The target is a peptidoglycan binding-like domain-containing protein from Gammaproteobacteria.

Target sequence: MSLNDRGAPTASTQNVMMVQESMKVAGFYHGDIDGLAGSKTYNAVRAYKKMNHMPVNNQLTDEFIEHVREHA

Starting nanobody, numbered sequentially along the chain: QVQLQESGGGLVQPGGSLRLSCAASGLTNSDYLTSWYRQAPGKERELVATTMSGTPFIQYADSVKGRFTISRDNAKNTVSLQMNSLKPEDTAVYYCNLILFSGGYFDRYWGQGTQVTVSS

A model of the two together, with the target as the first chain:
């Protein structure tokens, strides 16, 4: 878990970790759940978006985050 | 009704090779995600390799990268896992898993598994 200077996860770090965990459970993501969006995370996001018939891009918008929280 | 059947498991010496196959029946969609998982005795099931139909997408667990190759034959609805340079720690039951997107949700299907044993 990646943490801010005070030991609490940031909002964007928590969201990335949630996306990574959801993508890993589904099989899109094989990396660590570390809150750091690298190439494995973005490739998983793009594959997920393709499969869900969403516009395929690397963006982790609030709308995408909420979608993953509710559906993945 | 999606059904998955794994094949290709067996006993092999360290450094050897095996090729696993996962044949899917009952598929009606063009986009699906196929993964290989493995589970050794007393351990948690772990994700090994994944590919997707309809788009170039592949990911591997770090422990198998460079030794295992996942591939797809869309004409036969078959996904294969070529396993080279096998090690005793690769010993496990290997499961095929398939995810479909339907009705806003993923439907998940599992095969029955095929045993891989790497022993000298």
């Amino acid at each position: 878990m990646s943490l801010n200077d005070r030991g609490a996860p940031t909002a964007s770090t928590q969201n990335v970790m949630m996306v990574q965990e959801s993508m890993k459970v589904a099989g899109f993501y094989h990396g660590d759940i570390d809150g750091l969006a690298g190439s494995k995370t973005y490739n998983a996001v793009r594959a997920y978006k393709k499969m869900n018939h969403m516009p395929v891009n690397n963006q982790l918008t609030d709308e995408f985050i909420e979608h993953v929280r509710e559906h993945a | 009704q999606v059904q998955l059947q794994e094949s290709g498991g067996g006993l092999v010496q360290p450094g050897g090779s095996l090729r696993l196959s996962c044949a899917a029946s009952g598929l009606t969609n063009s986009d699906y995600l196929t993964s290989w998982y493995r589970q050794a005795p007393g351990k948690e099931r772990e994700l090994v390799a994944t590919t997707m139909s309809g788009t170039p997408f592949i990911q591997y667990a770090d422990s198998v990268k460079g030794r295992f190759t996942i591939s797809r034959d869309n004409a036969k609805n078959t996904v294969s896992l070529q396993m080279n340079s096998l090690k005793p720690e690769d010993t496990a039951v290997y499961y095929c898993n398939l995810i479909l997107f339907s009705g806003g949700y993923f439907d998940r299907y599992w095969g029955q598994g095929t045993q891989v044993t790497v022993s000298s």

Every structure and binding outcome here comes from computation rather than experimental measurement.

## Trial 1: T50Q/R108D

Per the model, T50Q/R108D probably lowers affinity sharply, and no reliable complex emerges. The binder's T50, in CDR2, hydrogen-bonds to the target's H30 and G27 backbone, while R108 in CDR3 bonds to the backbone of target V25. Glutamine may be too long for the first job, and aspartate cannot donate a hydrogen bond to a backbone carbonyl. Either could explain the loss, and the starting design remains the parent sequence.

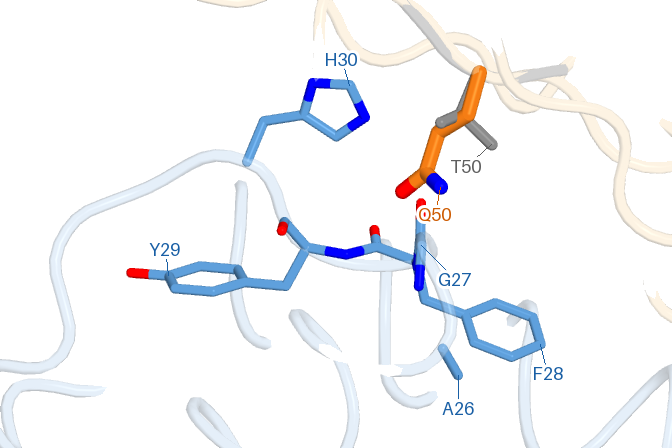
T50Q laid onto the parent's pose near target G27 and H30, with the old side chain gray, the new one orange and target residues blue. Here and below, any dashes link polar atoms that lie close in one sampled model; the discussion ignores those that don't recur across predictions.

## Trial 2: I58T/I99L

If I58T/I99L is made, the binder is predicted to bind better. Position 58 in CDR2 has no steady target contact with either side chain. In CDR3, I99 only grazes target A26 and M51, whereas L99 packs against A26, although binder F106 loses its contact with target F28. Leucine branches farther from the backbone and may reach the small alanine more easily, but I58T could also contribute. Both swaps enter the parent sequence.

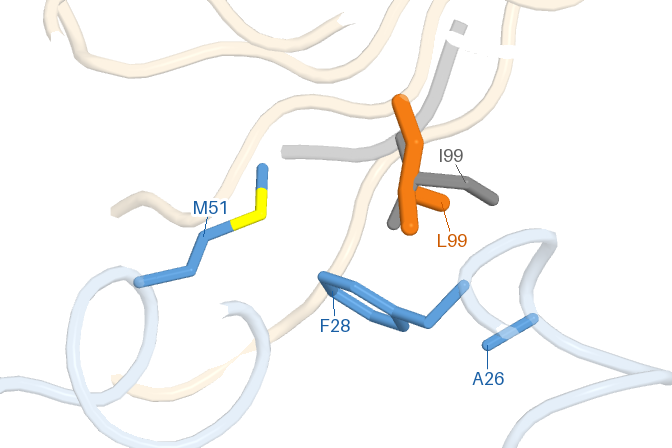
I99L beside target A26, F28 and M51.

## Trial 3: M52L/G104N

Introducing M52L/G104N greatly lowers predicted affinity and leaves the binding mode uncertain. The binder's M52, in CDR2, normally lies against A47, K50 and M51 on a target helix, and leucine is a shorter, branched replacement. G104 has no steady contact, but glycine allows backbone shapes that CDR3 may need. The two effects cannot be separated here, and neither swap is kept.

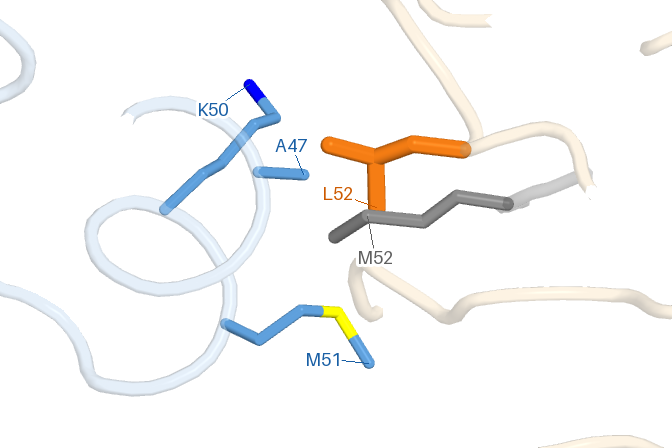
M52L beside target A47, K50 and M51.

## Trial 4: L99I/F106Y

The model suggests that L99I/F106Y probably weakens binding. The restored I99 still packs on target A26. In CDR3, F106 had rested against target Y48 and M51, but Y106 finds no steady partner. Binder F57 also loses target A44, and new contacts from binder D31, T50 and Q59 apparently do not compensate. The parent sequence is unchanged.

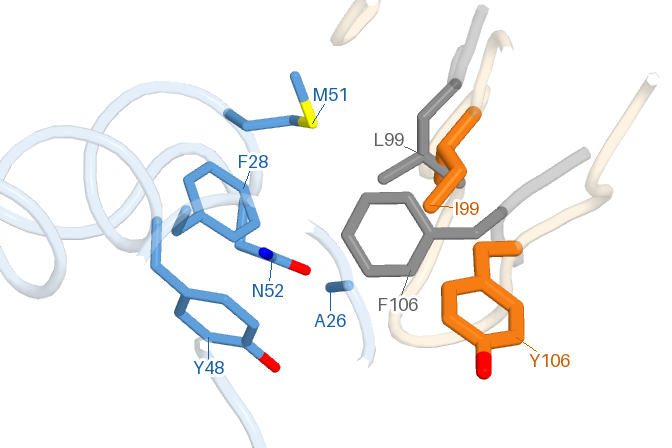
L99I and F106Y near target A26, F28, Y48, M51 and N52.

## Trial 5: M52L/L99W

With M52L/L99W, the binder is expected to bind about equally well. L52 keeps methionine's contacts with target A47, K50 and M51, and the larger W99 reaches target M51 as well as A26. Binder F106 trades target Y48 for N52, which binder F101 releases. Both swaps can be accommodated in this combination, though a gain from one could hide a loss from the other. Neither is carried forward.

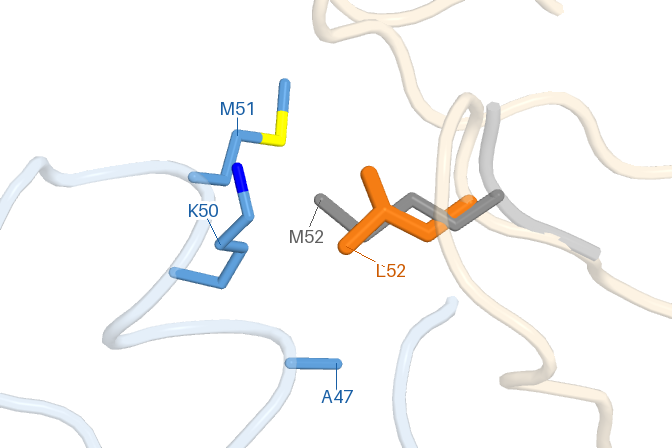
M52L with target A47, K50 and M51.

## Trial 6: L33P/R108I

Putting L33P/R108I into the binder cuts its predicted affinity steeply, with no dependable pose. L33 in CDR1 normally covers target G27, F28 and M51. Proline offers less reach and removes a backbone NH, which may disturb the local fold. Isoleucine, meanwhile, cannot replace the hydrogen bonds from R108 to the backbone of target V25 and A26. The parent sequence stays.

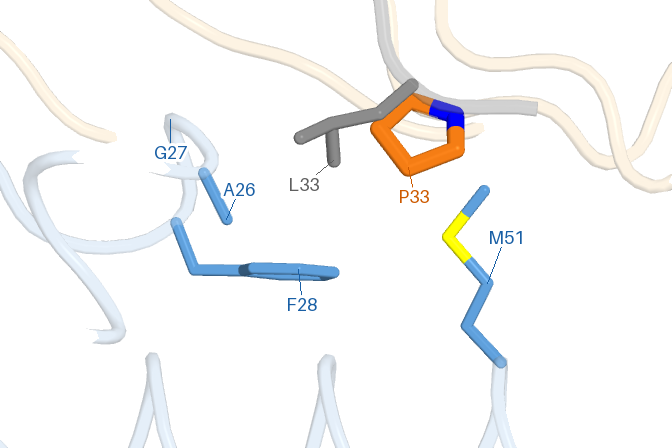
L33P laid onto the parent's pose near target A26, G27, F28 and M51.

## Trial 7: S53N/F106Y

Per the model, S53N/F106Y probably boosts affinity by a large margin. Binder position 53, in CDR2, has no steady contact before or after. The ring at 106 moves from target Y48 and M51 to A26. Elsewhere, binder F101 gains packing on target F28, T50 packs on G27, and Q59 bonds to the F28 backbone.

This suggests a closer fit around the target's A26 to F28 stretch. F106Y fared worse alongside L99I in trial 4, so its value may depend on L99, or N53 may help indirectly. Both swaps join the parent sequence.

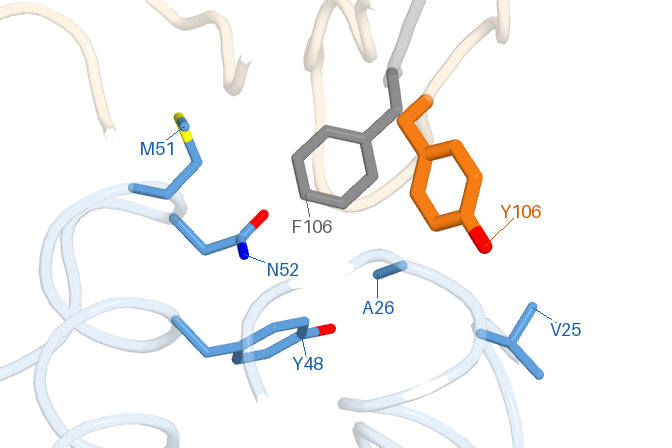
F106Y among target V25, A26, Y48, M51 and N52.

## Trial 8: L33W/L99W

If L33W/L99W is made, the binder should bind far worse according to the model, which finds no convincing complex. The binder's leucines serve adjoining target patches, L33 at G27, F28 and M51, and L99 at A26. Two tryptophans may overcrowd that space. W99 was accommodated in trial 5, which casts suspicion on W33 or the pairing, though the parent sequence has since changed. Both leucines stay.

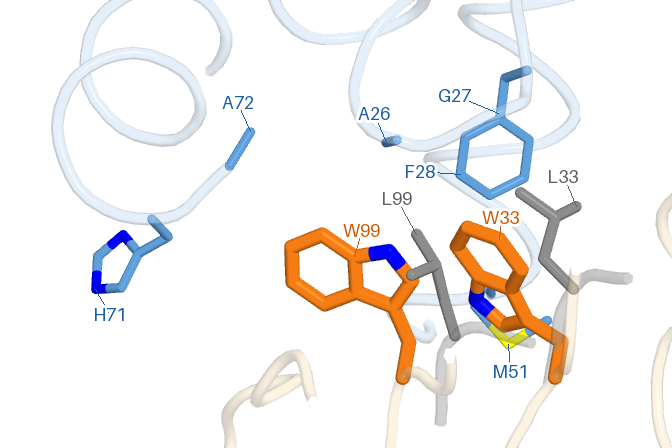
L33W and L99W near target A26, G27, F28, M51 and H71.

## Trial 9: Y32T/M52L

Introducing Y32T/M52L lowers computed affinity greatly. Binder position 32, in CDR1, only brushes target M51 with either residue, and L52 retains methionine's partners. The differences lie elsewhere: binder Q59 and F101 both lose target F28, F101 picks up H53, and Y105 leaves H71. A swap can apparently preserve its own contacts while the surrounding interface shifts. The pair is dropped.

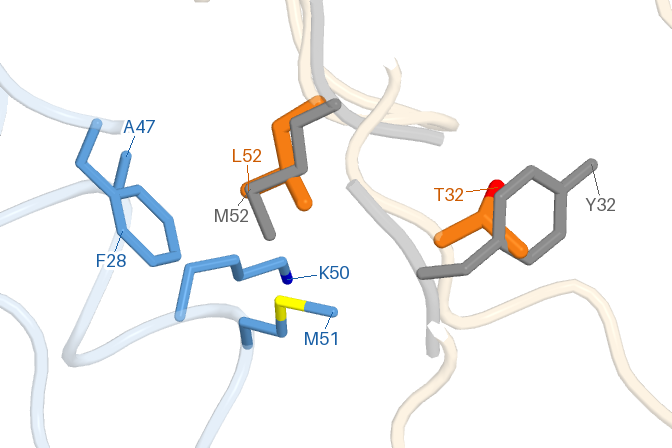
Y32T and M52L near target F28, A47, K50 and M51.

## Trial 10: D31S/F57Y

By the model's estimate, D31S/F57Y probably reduces affinity a great deal. In CDR1, D31 hydrogen-bonds to target H53, while the shorter serine only skims H53 and M51. In CDR2, Y57 keeps phenylalanine's packing on target N43, A44 and A47 but exchanges packing on F28 for a bond to its backbone. Binder Y105 and Y106 also lose target H71 and A26. The new hydrogen bond seems insufficient to cover these losses, and neither swap is retained.

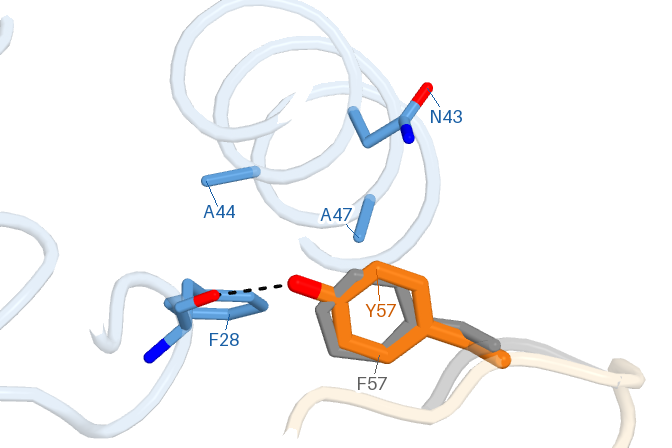
F57Y beside target F28, N43, A44 and A47.

## Trial 11: M52F/Y105D

If M52F/Y105D is made, predicted binding is much worse and the binder's placement becomes unreliable. A rigid phenyl ring may not follow target A47, K50 and M51 as flexible methionine does. In CDR3, aspartate removes the ring that packs on target H71 and could put a negative charge near E70. Either is a plausible cause, and the parent sequence stands.

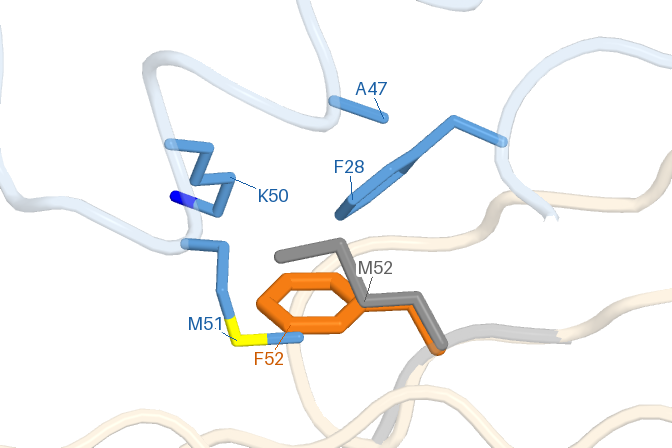
M52F laid onto the parent's pose near target F28, A47, K50 and M51.

## Trial 12: Y32T/L99I

Introducing Y32T/L99I brings a large drop in expected affinity. The direct contacts do not explain it: T32 still grazes target M51, and I99 still packs on A26. However, binder Y105 loses target H71 and Y106 loses A26. Perhaps Y32 or L99 helps position the CDR3 tyrosines, so that replacing it matters at a distance. Neither swap is adopted.

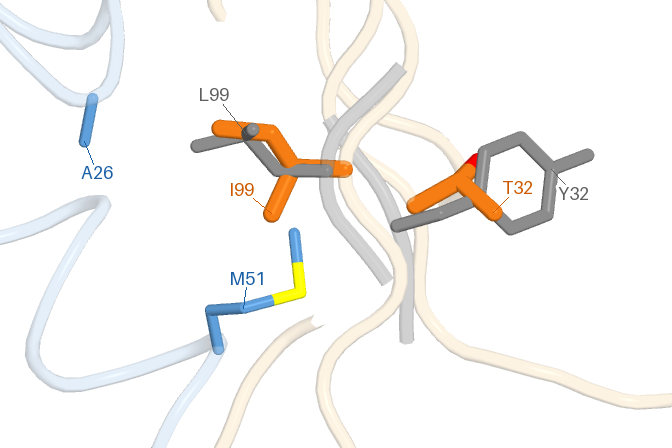
Y32T and L99I near target A26 and M51.

## Trial 13: G104N/Y105R

Per the model, G104N/Y105R probably weakens binding severely. Binder G104 lightly touches target Y48, N52, H67 and H71, and Y105 packs on H71, but neither replacement holds a steady contact. Arginine forms no salt bridge with target E70. Binder R108 gains a bond to the A26 backbone, while D31, T50 and F57 each lose a contact. Glycine followed by tyrosine seems to fit this spot better, and the parent sequence keeps both.

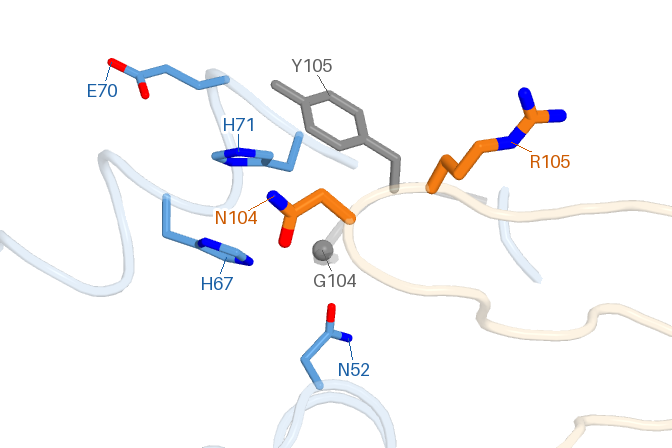
G104N and Y105R near target N52, H67, E70 and H71.

## Trial 14: Y32W/S35W

With Y32W/S35W, the binder is predicted to bind far worse, and no trustworthy pose is found. Both CDR1 residues make only glancing contact in the parent sequence, Y32 with target M51 and S35 with A26 and G27. Light contact need not mean spare room. Going from serine to tryptophan adds enough bulk to make a clash plausible, although W32 may share the blame. Both swaps are discarded.

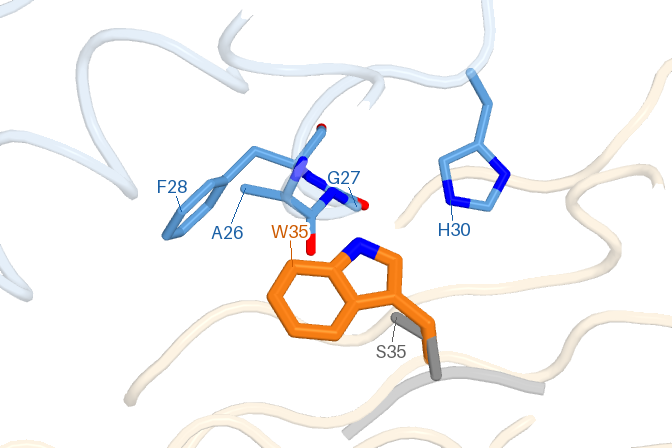
S35W laid onto the parent's pose near target A26, G27, F28 and H30.

## Trial 15: L99I/R108I

Introducing L99I/R108I lowers modelled affinity substantially. I99 merely brushes target A26 and M51, where leucine packed on A26. I108 has no steady contact, so arginine's bond to the target V25 backbone disappears. Binder D31 also loses its bond to H53, T50 its packing on G27, and Y105 its hold on H71. Every pair so far that replaces R108 has fared badly, consistent with an anchoring role. The parent sequence is retained.

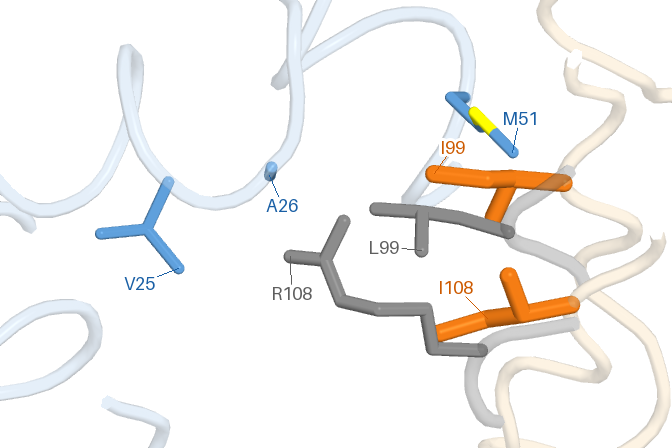
L99I and R108I near target V25, A26 and M51.

## Trial 16: D31N/Y105H

The model indicates that D31N/Y105H probably lowers affinity. Binder N31 gives up aspartate's bond to target H53, instead packing on M51 and bonding to its backbone. The smaller H105 ring does not hold target H71. Binder Y106 moves from A26 to M51 and N52, and F101 loses F28. These replacement contacts may soften the loss, but the pair is not kept.

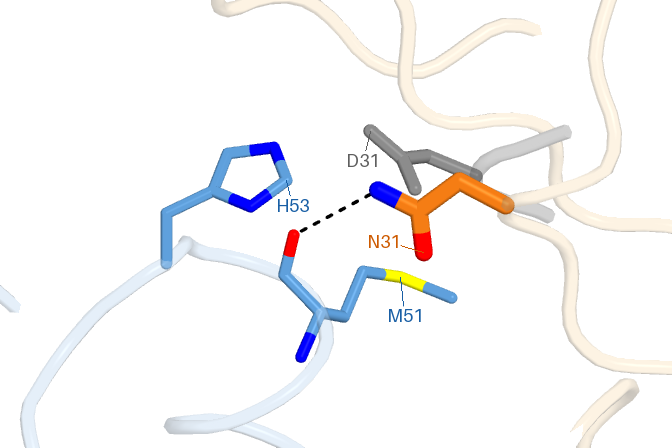
D31N beside target M51 and H53.

## Trial 17: L99G/Y105G

If L99G/Y105G is made, the binder is expected to bind much more weakly, with no well-defined complex. The swaps remove the side chains that pack on target A26 and H71. Two extra glycines also make CDR3 more flexible, which probably raises the cost of ordering it against the target. The parent sequence remains as it is.

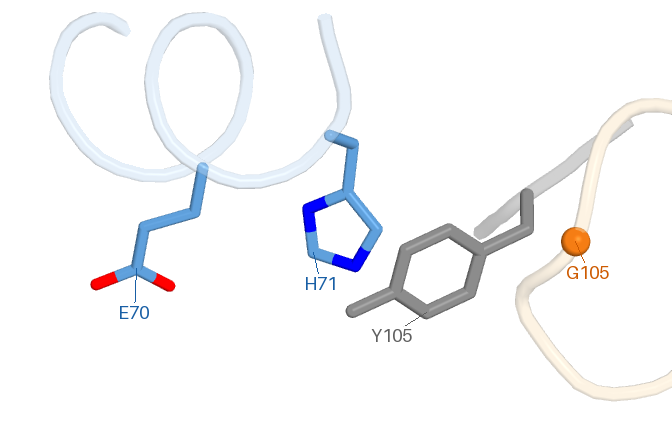
Y105G laid onto the parent's pose near target E70 and H71.

## Trial 18: S30G/M52L

Introducing S30G/M52L sharply reduces predicted affinity. Binder position 30, in CDR1, has no steady contact either way, and L52 still packs on target A47, K50 and M51. As in trial 9, binder Q59 and F101 lose F28, F101 gains H53, and Y105 loses H71. Binder D31 and Y106 also pick up target M51.

The repeated pattern points toward M52L, without isolating it. Since that swap was tolerated alongside L99W in trial 5, any penalty probably depends on the surrounding sequence. The pair is set aside.

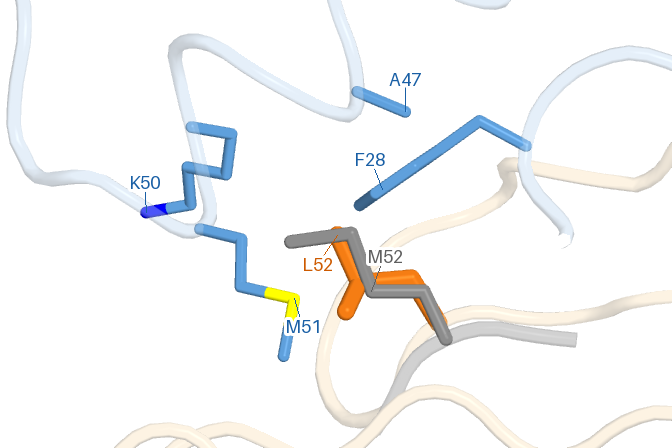
M52L near target F28, A47, K50 and M51.

## Trial 19: T58I/G104N

Per the model, T58I/G104N probably lowers affinity greatly, leaving no credible pose. Binder T58 has no steady contact, and the starting design formed a complex with isoleucine there. That makes G104N the likelier cause, especially as every pair containing it fares far worse. Asparagine may crowd the approach to target N52, H67 and H71 or alter the CDR3 turn. Neither swap is kept.

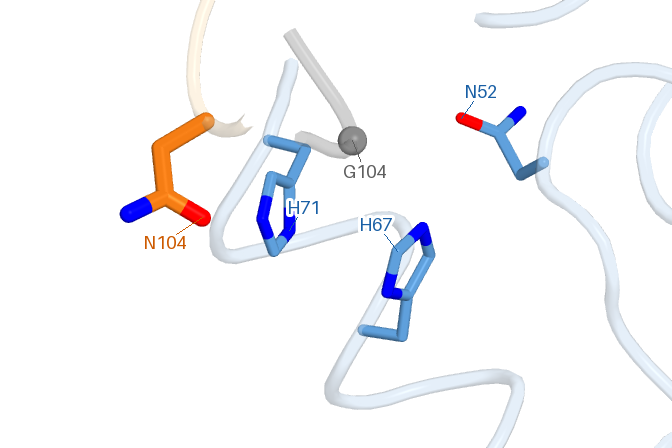
G104N laid onto the parent's pose near target N52, H67 and H71.

## What the predictions favor

The best design is the parent sequence from trial 7, carrying S53N/I58T/I99L/F106Y. It has a confidently modelled interface and is predicted to bind far better than the starting nanobody.

Final sequence: QVQLQESGGGLVQPGGSLRLSCAASGLTNSDYLTSWYRQAPGKERELVATTMNGTPFTQYADSVKGRFTISRDNAKNTVSLQMNSLKPEDTAVYYCNLLLFSGGYYDRYWGQGTQVTVSS

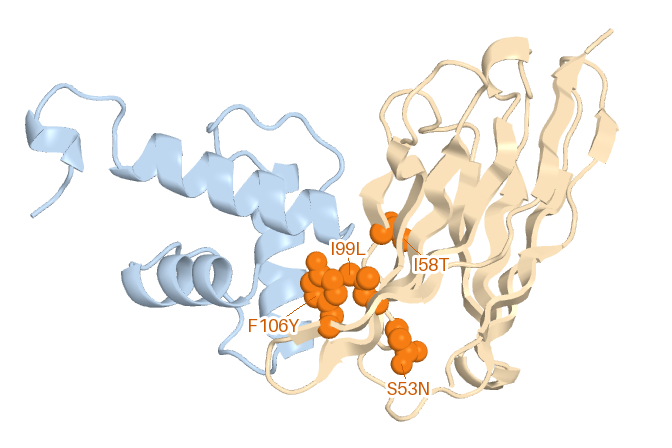
The final complex, with the target pale blue, the binder pale orange and side chains that differ from the start as orange spheres.

The predictions favor moderately sized hydrophobic side chains over the target's A26, G27, F28 and M51, supplied by binder L33 and L99, with aromatic F101 and Y106 alongside. Along the target helix from N43 to M51, they favor phenylalanine at binder position 57 and flexible methionine at 52. Near target H71, the preferred arrangement is glycine at 104 followed by tyrosine at 105.

Polar contacts surround this packing. Binder T50 bonds to target G27 and H30, R108 to the V25 backbone, and D31 to H53. Binder Q59 bonds to the backbone of target F28, H30 and K40, and framework D62 forms a salt bridge with K40, though neither position was varied.

The predictions argue against crowding binder positions 33 and 35, adding a side chain at 104, replacing Y105 or R108, and assuming that conservative swaps such as M52L or L99I are harmless. Because every swap came in a pair, these preferences are inferences. Overall, they favor designs that hold the target's A26 to F28 stretch closely while keeping CDR3 against H71.